We begin with a 68-residue minibinder whose three helices sit against a shark or ray protein, interferon-induced protein with tetratricopeptide repeats 1B-like. The structures and outcomes here all come from computation, not experiment.

Target sequence: MSNTQDLLKVELNQLQCHFTWAPQRENIDLVDIKQRLQDSIDLGVDYQARSYNQLAFVNCLQGNCEEAIQNLSTAERILRENHADEFDKRIIITYGNYAWVYYHMGQLTEVQSYLDRLQRICQQFPDASRYTAMIPEVYGEKGWSLLSSAAQYYEEAKECFKKALEEDPDIIEWNVGYATVLSRL

Starting binder: MKKMSESDREEREEFMSAVEKLLEKAKNKSGYGDDDDGEDLKKVLEFLADAAKNNKKARRAFIFYFLR

In silico complex, binder last:
Amino acid sequence: MSNTQDLLKVELNQLQCHFTWAPQRENIDLVDIKQRLQDSIDLGVDYQARSYNQLAFVNCLQGNCEEAIQNLSTAERILRENHADEFDKRIIITYGNYAWVYYHMGQLTEVQSYLDRLQRICQQFPDASRYTAMIPEVYGEKGWSLLSSAAQYYEEAKECFKKALEEDPDIIEWNVGYATVLSRL
Amino acid sequence: MKKMSESDREEREEFMSAVEKLLEKAKNKSGYGDDDDGEDLKKVLEFLADAAKNNKKARRAFIFYFLR
Repeated sequence: MSNTQDLLKVELNQLQCHFTWAPQRENIDLVDIKQRLQDSIDLGVDYQARSYNQLAFVNCLQGNCEEAIQNLSTAERILRENHADEFDKRIIITYGNYAWVYYHMGQLTEVQSYLDRLQRICQQFPDASRYTAMIPEVYGEKGWSLLSSAAQYYEEAKECFKKALEEDPDIIEWNVGYATVLSRL
Repeated sequence: MKKMSESDREEREEFMSAVEKLLEKAKNKSGYGDDDDGEDLKKVLEFLADAAKNNKKARRAFIFYFLR
């Protein structure tokens, strides 16, 4: 492994995205998750960018990294079109997933490009680190990722939704997630 | 301007039935090991019933994620 790849891996492990939240692989059913994500996309629910982000993660784990990039491109387009005034807050997870997918593809120049974008965005938030900001949008997405993965993660998903709702208590998606995890515990 | 279709009316009815069942379950869980979680579930369900009653996308998300 090159010294450059080693340094990038250290930085990649600092990100907040599906690759760093990932439950242990033996605890998740990739086929089941992929089907549920496809069903969500087909129904046209409000949260399609989230579904495409997680689909990219699943596709990458299955070795389909080019399809994962297409999924992330779709998520990015949805966020740009539907959430332009909050784009920087909402794109953090997607850029983290991009960096990880390109790392798996060996495209290290692209990895660095997305790390640079994350650094620029994170400078806008108080108490953020170089590549991550623990803002409500990040907590909400982490909550959904954990909830979608396995029952052993439901307590952590609950805490994530609680933190997201502290700042923005009326976000319907996070209330749906919170109700879902509370009813399953 | 959209008219409410037969499928929209059915989704609203399914949503309201699901909310009623869950509120009853939450009452039956009062005294379950963490009373804060039970009270939080009741508050969130009441919020969702009100906020999503006239919001088709929110109802669909609730039905899809919560009931499946």

The binder's helix 2 lays L41, V44, F47 and L48 along the target's stretch from D170 to S183. On helix 3, F64 meets the target's D39, S40 and L43, while Y65 reaches its R50 and W144. Helix 1 touches the edge through K29. This design is our first reference, and each trial mutates the best binder so far.

Trial 1 makes D37E and F64I. Once these mutations are adopted, the binder is predicted to bind more loosely. Its E37 keeps the salt bridge to target K158 but approaches the like-charged E155. Isoleucine at 64 touches target L43 and V45, yet loses D39 and S40, which the ring covered. Either could be costly.

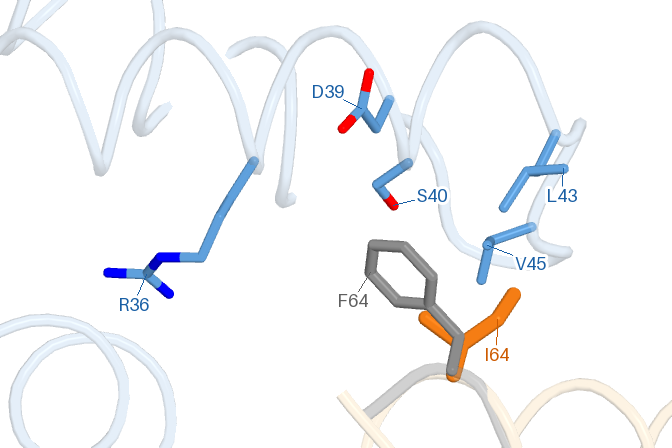
F64I beside target D39, S40, L43 and V45, with the old side chain gray, the new one orange and target residues blue. In every panel, a dashed line is a polar contact in that particular model; the description keeps to bonds found in a majority of the models.

Trial 2 makes D40G and V44G. Relative to the reference, this is predicted to be a far poorer binder, and it cannot be placed reliably. The binder's D40 had hydrogen-bonded to target Y178, and V44 lay against N175, Y178 and A179. Two glycines remove those side chains and may also loosen helix 2.

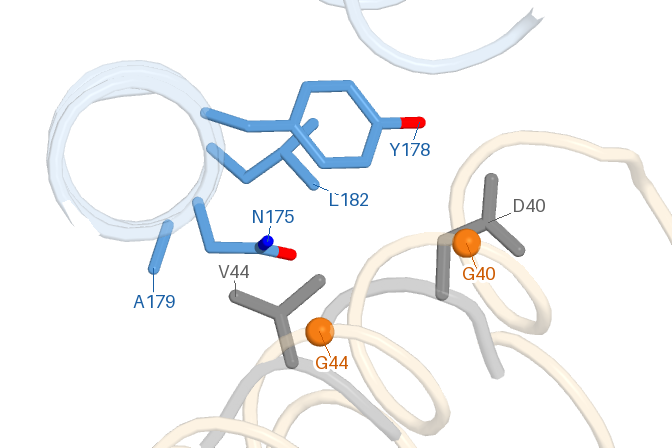
V44G and D40G near target N175, Y178 and A179.

Trial 3 makes D37N and F64Y. Benchmarked against the reference, the variant ranks about equally for predicted binding. Asparagine replaces the salt bridge to target K158 with a hydrogen bond, and tyrosine keeps a ring against target S40 and L43. Both seem to preserve enough of the original chemistry.

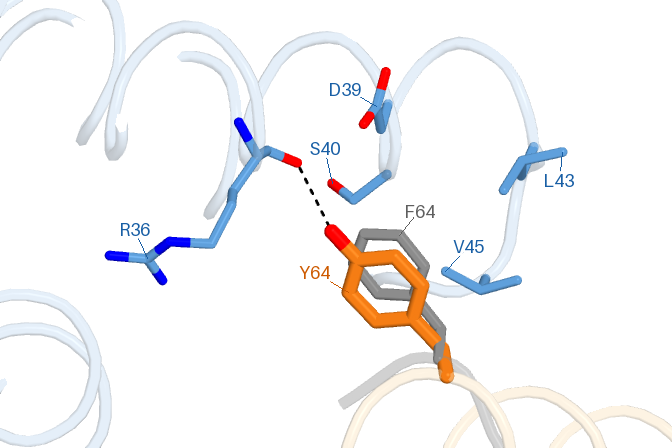
F64Y beside target S40, L43 and V45.

With D40A and K57R in trial 4, the binder is expected to bind much as before. Alanine still touches target Y178 without the hydrogen bond, and arginine only grazes target D46, losing the lysine's salt bridge. Neither polar link appears essential.

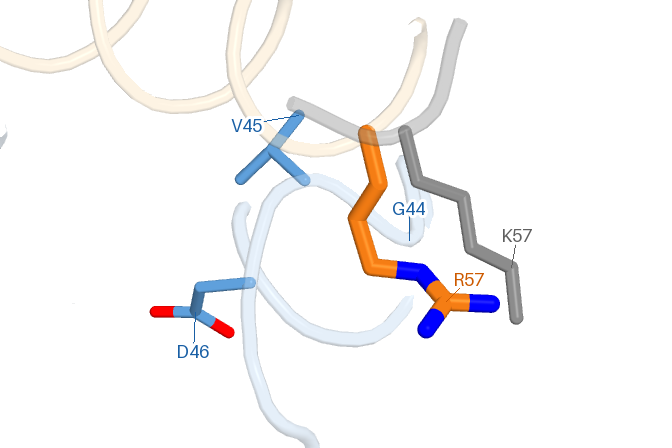
K57R near target V45 and D46.

In trial 5, L41M and L48Q give a far poorer binder by prediction, with no dependable placement. The binder's L41 had rested on target A179, L182 and S183, and L48 on N175 and V176. A polar glutamine may suit this greasy surface badly, though the flexible methionine could share the blame.

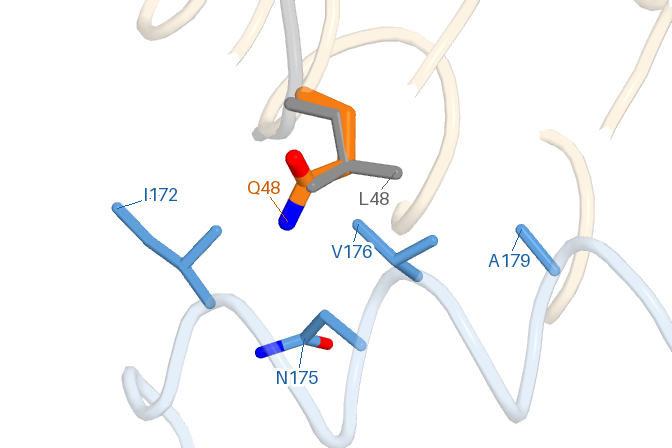
L48Q near target N175 and V176.

Trial 6 makes R60K and L67F, and ranks above the reference for predicted binding. Where the binder's arginine only brushed the target, lysine hydrogen-bonds to the backbone of L43 and lies against V45. Position 67 has no lasting contact before or after, so the contacts cannot explain any part it plays. Both mutations enter the new reference.

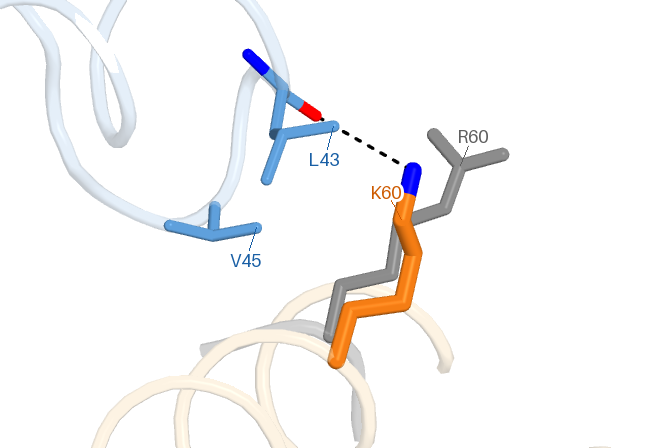
R60K beside target L43 and V45.

Once Y65W and R68M are adopted in trial 7, modelled binding stays about the same. Tryptophan loses the hydrogen bond to target R50 but keeps the contact with W144 and the backbone bond to R184. Methionine still touches target R36, without setting one positive charge beside another. A loss and a gain may cancel.

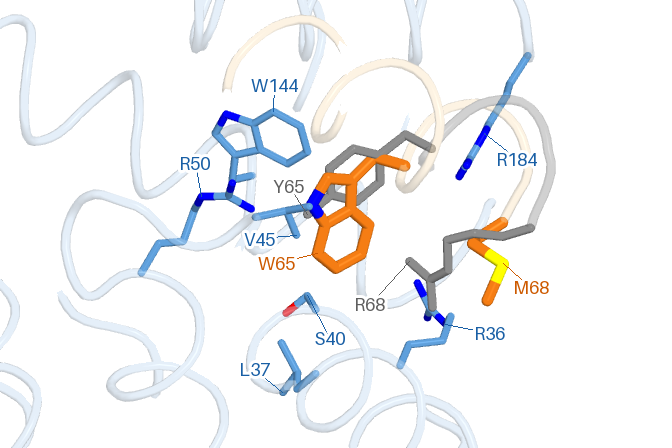
Y65W and R68M among target R36, R50, W144 and R184.

Trial 8 makes V44Y and K57I, predicted to give a far poorer binder than the reference. Tyrosine leaves the valine's seat on target N175 and A179, touching L165 and Y178 instead, and the binder's L48 also loses N175. The ring is probably too bulky here. Meanwhile, isoleucine gives up the lysine's hold on target D46 and Y47.

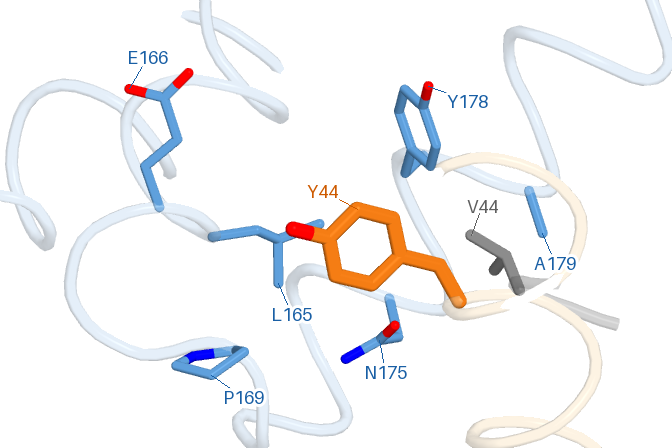
V44Y among target L165, N175, Y178 and A179.

Trial 9, with K57Y and Y65F, ranks below the reference for computed binding. Tyrosine at 57 hardly reaches target D46, losing the hydrogen bond to its backbone. Phenylalanine at 65 stays on target W144 but has no hydroxyl for R50. Losing both polar links may be too much.

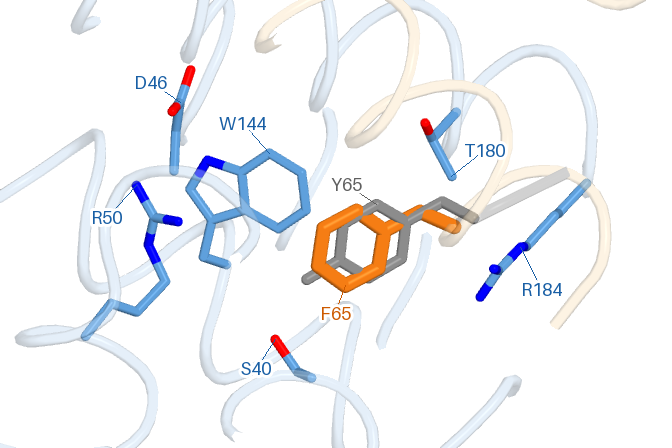
Y65F near target R50, W144 and R184.

With K29S and R68A in trial 10, the binder is predicted to hold about as tightly as before. Both shorter side chains fall out of steady contact. That sacrifices a hydrogen bond to the backbone of target L182, but removes a positive charge from beside target R36, perhaps an even trade.

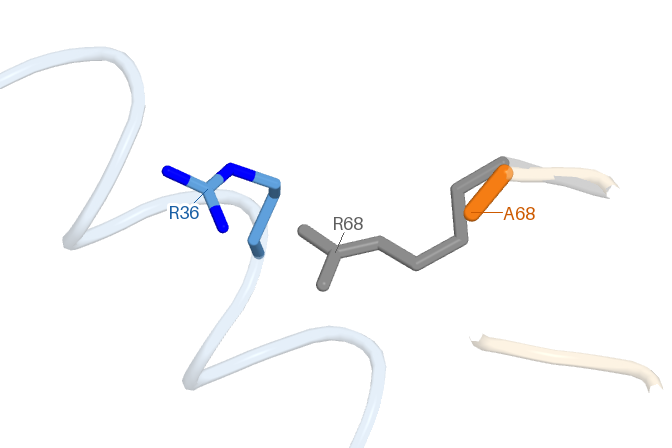
R68A near target R36.

In trial 11, D40E and Y65F give a binder predicted to be roughly equivalent to the reference. Glutamate keeps the hydrogen bond to target Y178 and extends to L182, while the binder's L41 picks up S183. Phenylalanine again loses target R50, so that bond is either minor or offset by the glutamate.

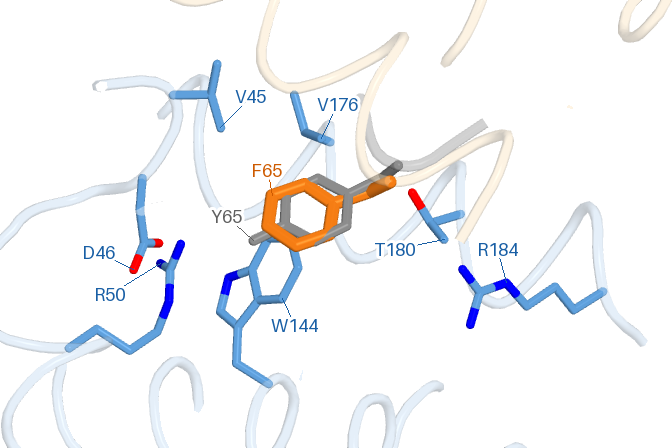
Y65F beside target R50, W144 and R184.

Trial 12 makes D40F and V44S, and ranks lower for predicted binding. Phenylalanine spreads over target K162, L165 and E166 but cannot hydrogen-bond to Y178. Serine bonds to target N175 yet loses A179, and the binder's K29 and D37 both let go of L182. The new contacts apparently do not replace the original fit.

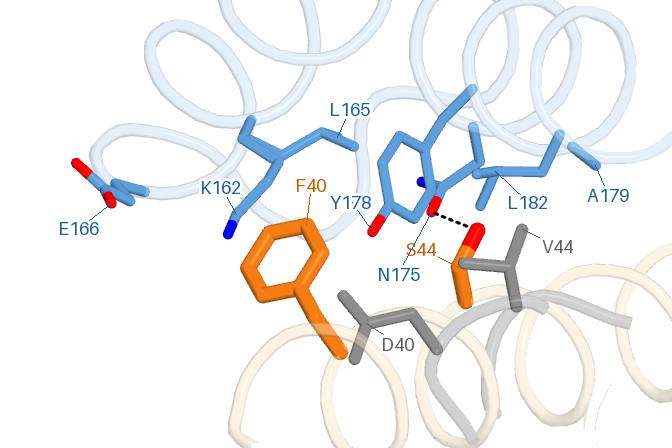
D40F and V44S among target K162, L165, N175 and Y178.

Once F47T and L48W are adopted in trial 13, the binder is expected to bind far more loosely. Threonine scarcely reaches target D170 and loses N175, both of which the ring covered. Tryptophan meets target N175 and V176 just as leucine did, so any harm from its bulk is not evident in those contacts.

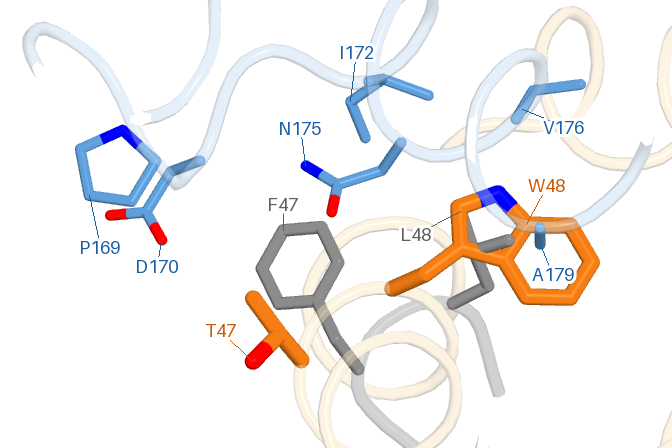
L48W and F47T near target D170, N175 and V176.

Trial 14 makes D40E and R68Q, predicted to yield a better binder than the reference. Glutamate again holds target Y178 and reaches L182. Neutral glutamine makes no steady contact, but ends the likely repulsion from target R36. Neither glutamate at 40 nor an uncharged 68 brought a gain in earlier pairings, so the credit stays with the pair, which we carry forward.

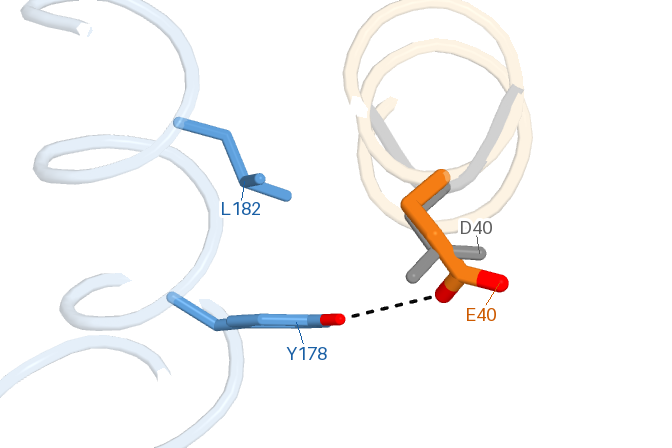
D40E beside target Y178 and L182.

Trial 15, with A58L and F62G, ranks above that new reference for computed binding. Leucine settles on target I172, which alanine only skimmed, and the binder's F47 gains I172 as its A51 loses it. Glycine removes a ring that had come to barely reach target V176. Better hydrophobic cover of I172 is a plausible reason, though the mutations are not tested separately. Both join the reference.

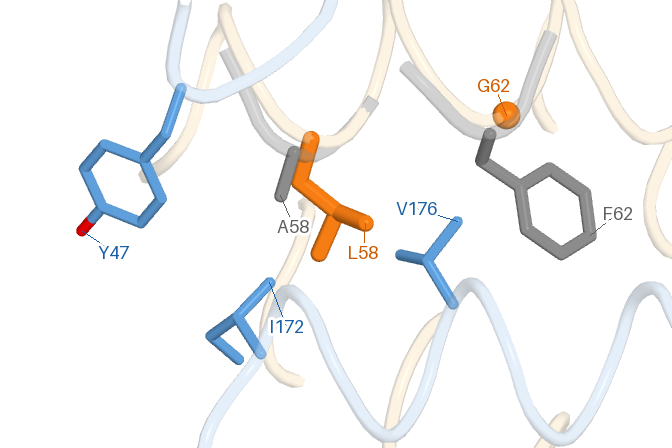
A58L and F62G near target I172 and V176.

With K60R and F64V in trial 16, the binder is predicted to bind more loosely. In this reference, K60 only brushes target L43 and V45, and arginine does the same. Valine, however, loses the whole patch that F64 covered, target D39, S40, L43 and V45, making it the likelier cause.

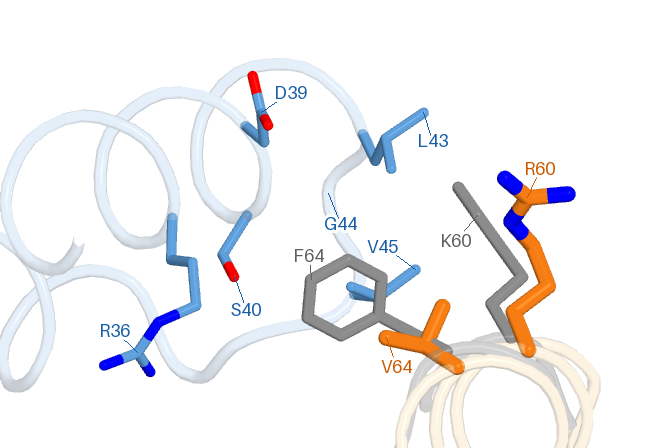
F64V and K60R near target D39, S40, L43 and V45.

The best design overall is therefore the one from trial 15, carrying D40E, A58L, K60 in place of R60, F62G, L67F and R68Q. Its predicted binding ranks far above the start, and its interface is modelled with confidence.

Final binder: MKKMSESDREEREEFMSAVEKLLEKAKNKSGYGDDDDGEELKKVLEFLADAAKNNKKLRKAGIFYFFQ

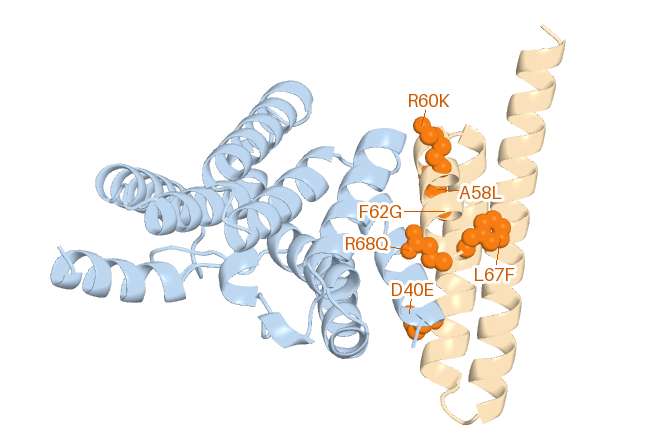
The final complex, with the target pale blue, the binder pale orange and side chains that differ from the start as orange spheres.

So what does this target want? With the caution that mutations always came in pairs, the predictions favor a closely fitted hydrophobic face on the binder's helix 2: leucines at 41 and 48, a compact valine at 44 and a ring at 47, together covering the target from D170 to S183. On helix 3, they favor leucine at 58 against target I172, an aromatic at 64 over S40 and L43, and another at 65 against W144.

The rim is more forgiving. There the predictions favor an aspartate or asparagine at binder position 37 for target K158, glutamate at 40 for Y178, lysines at 57 and 60 near the loop around V45 and D46, and a neutral residue at 68. They argue against shrinking the rings at 47 and 64, putting glycine, serine or a bulky ring at 44, replacing the helix 2 leucines, and bringing like charges close to target E155 or R36.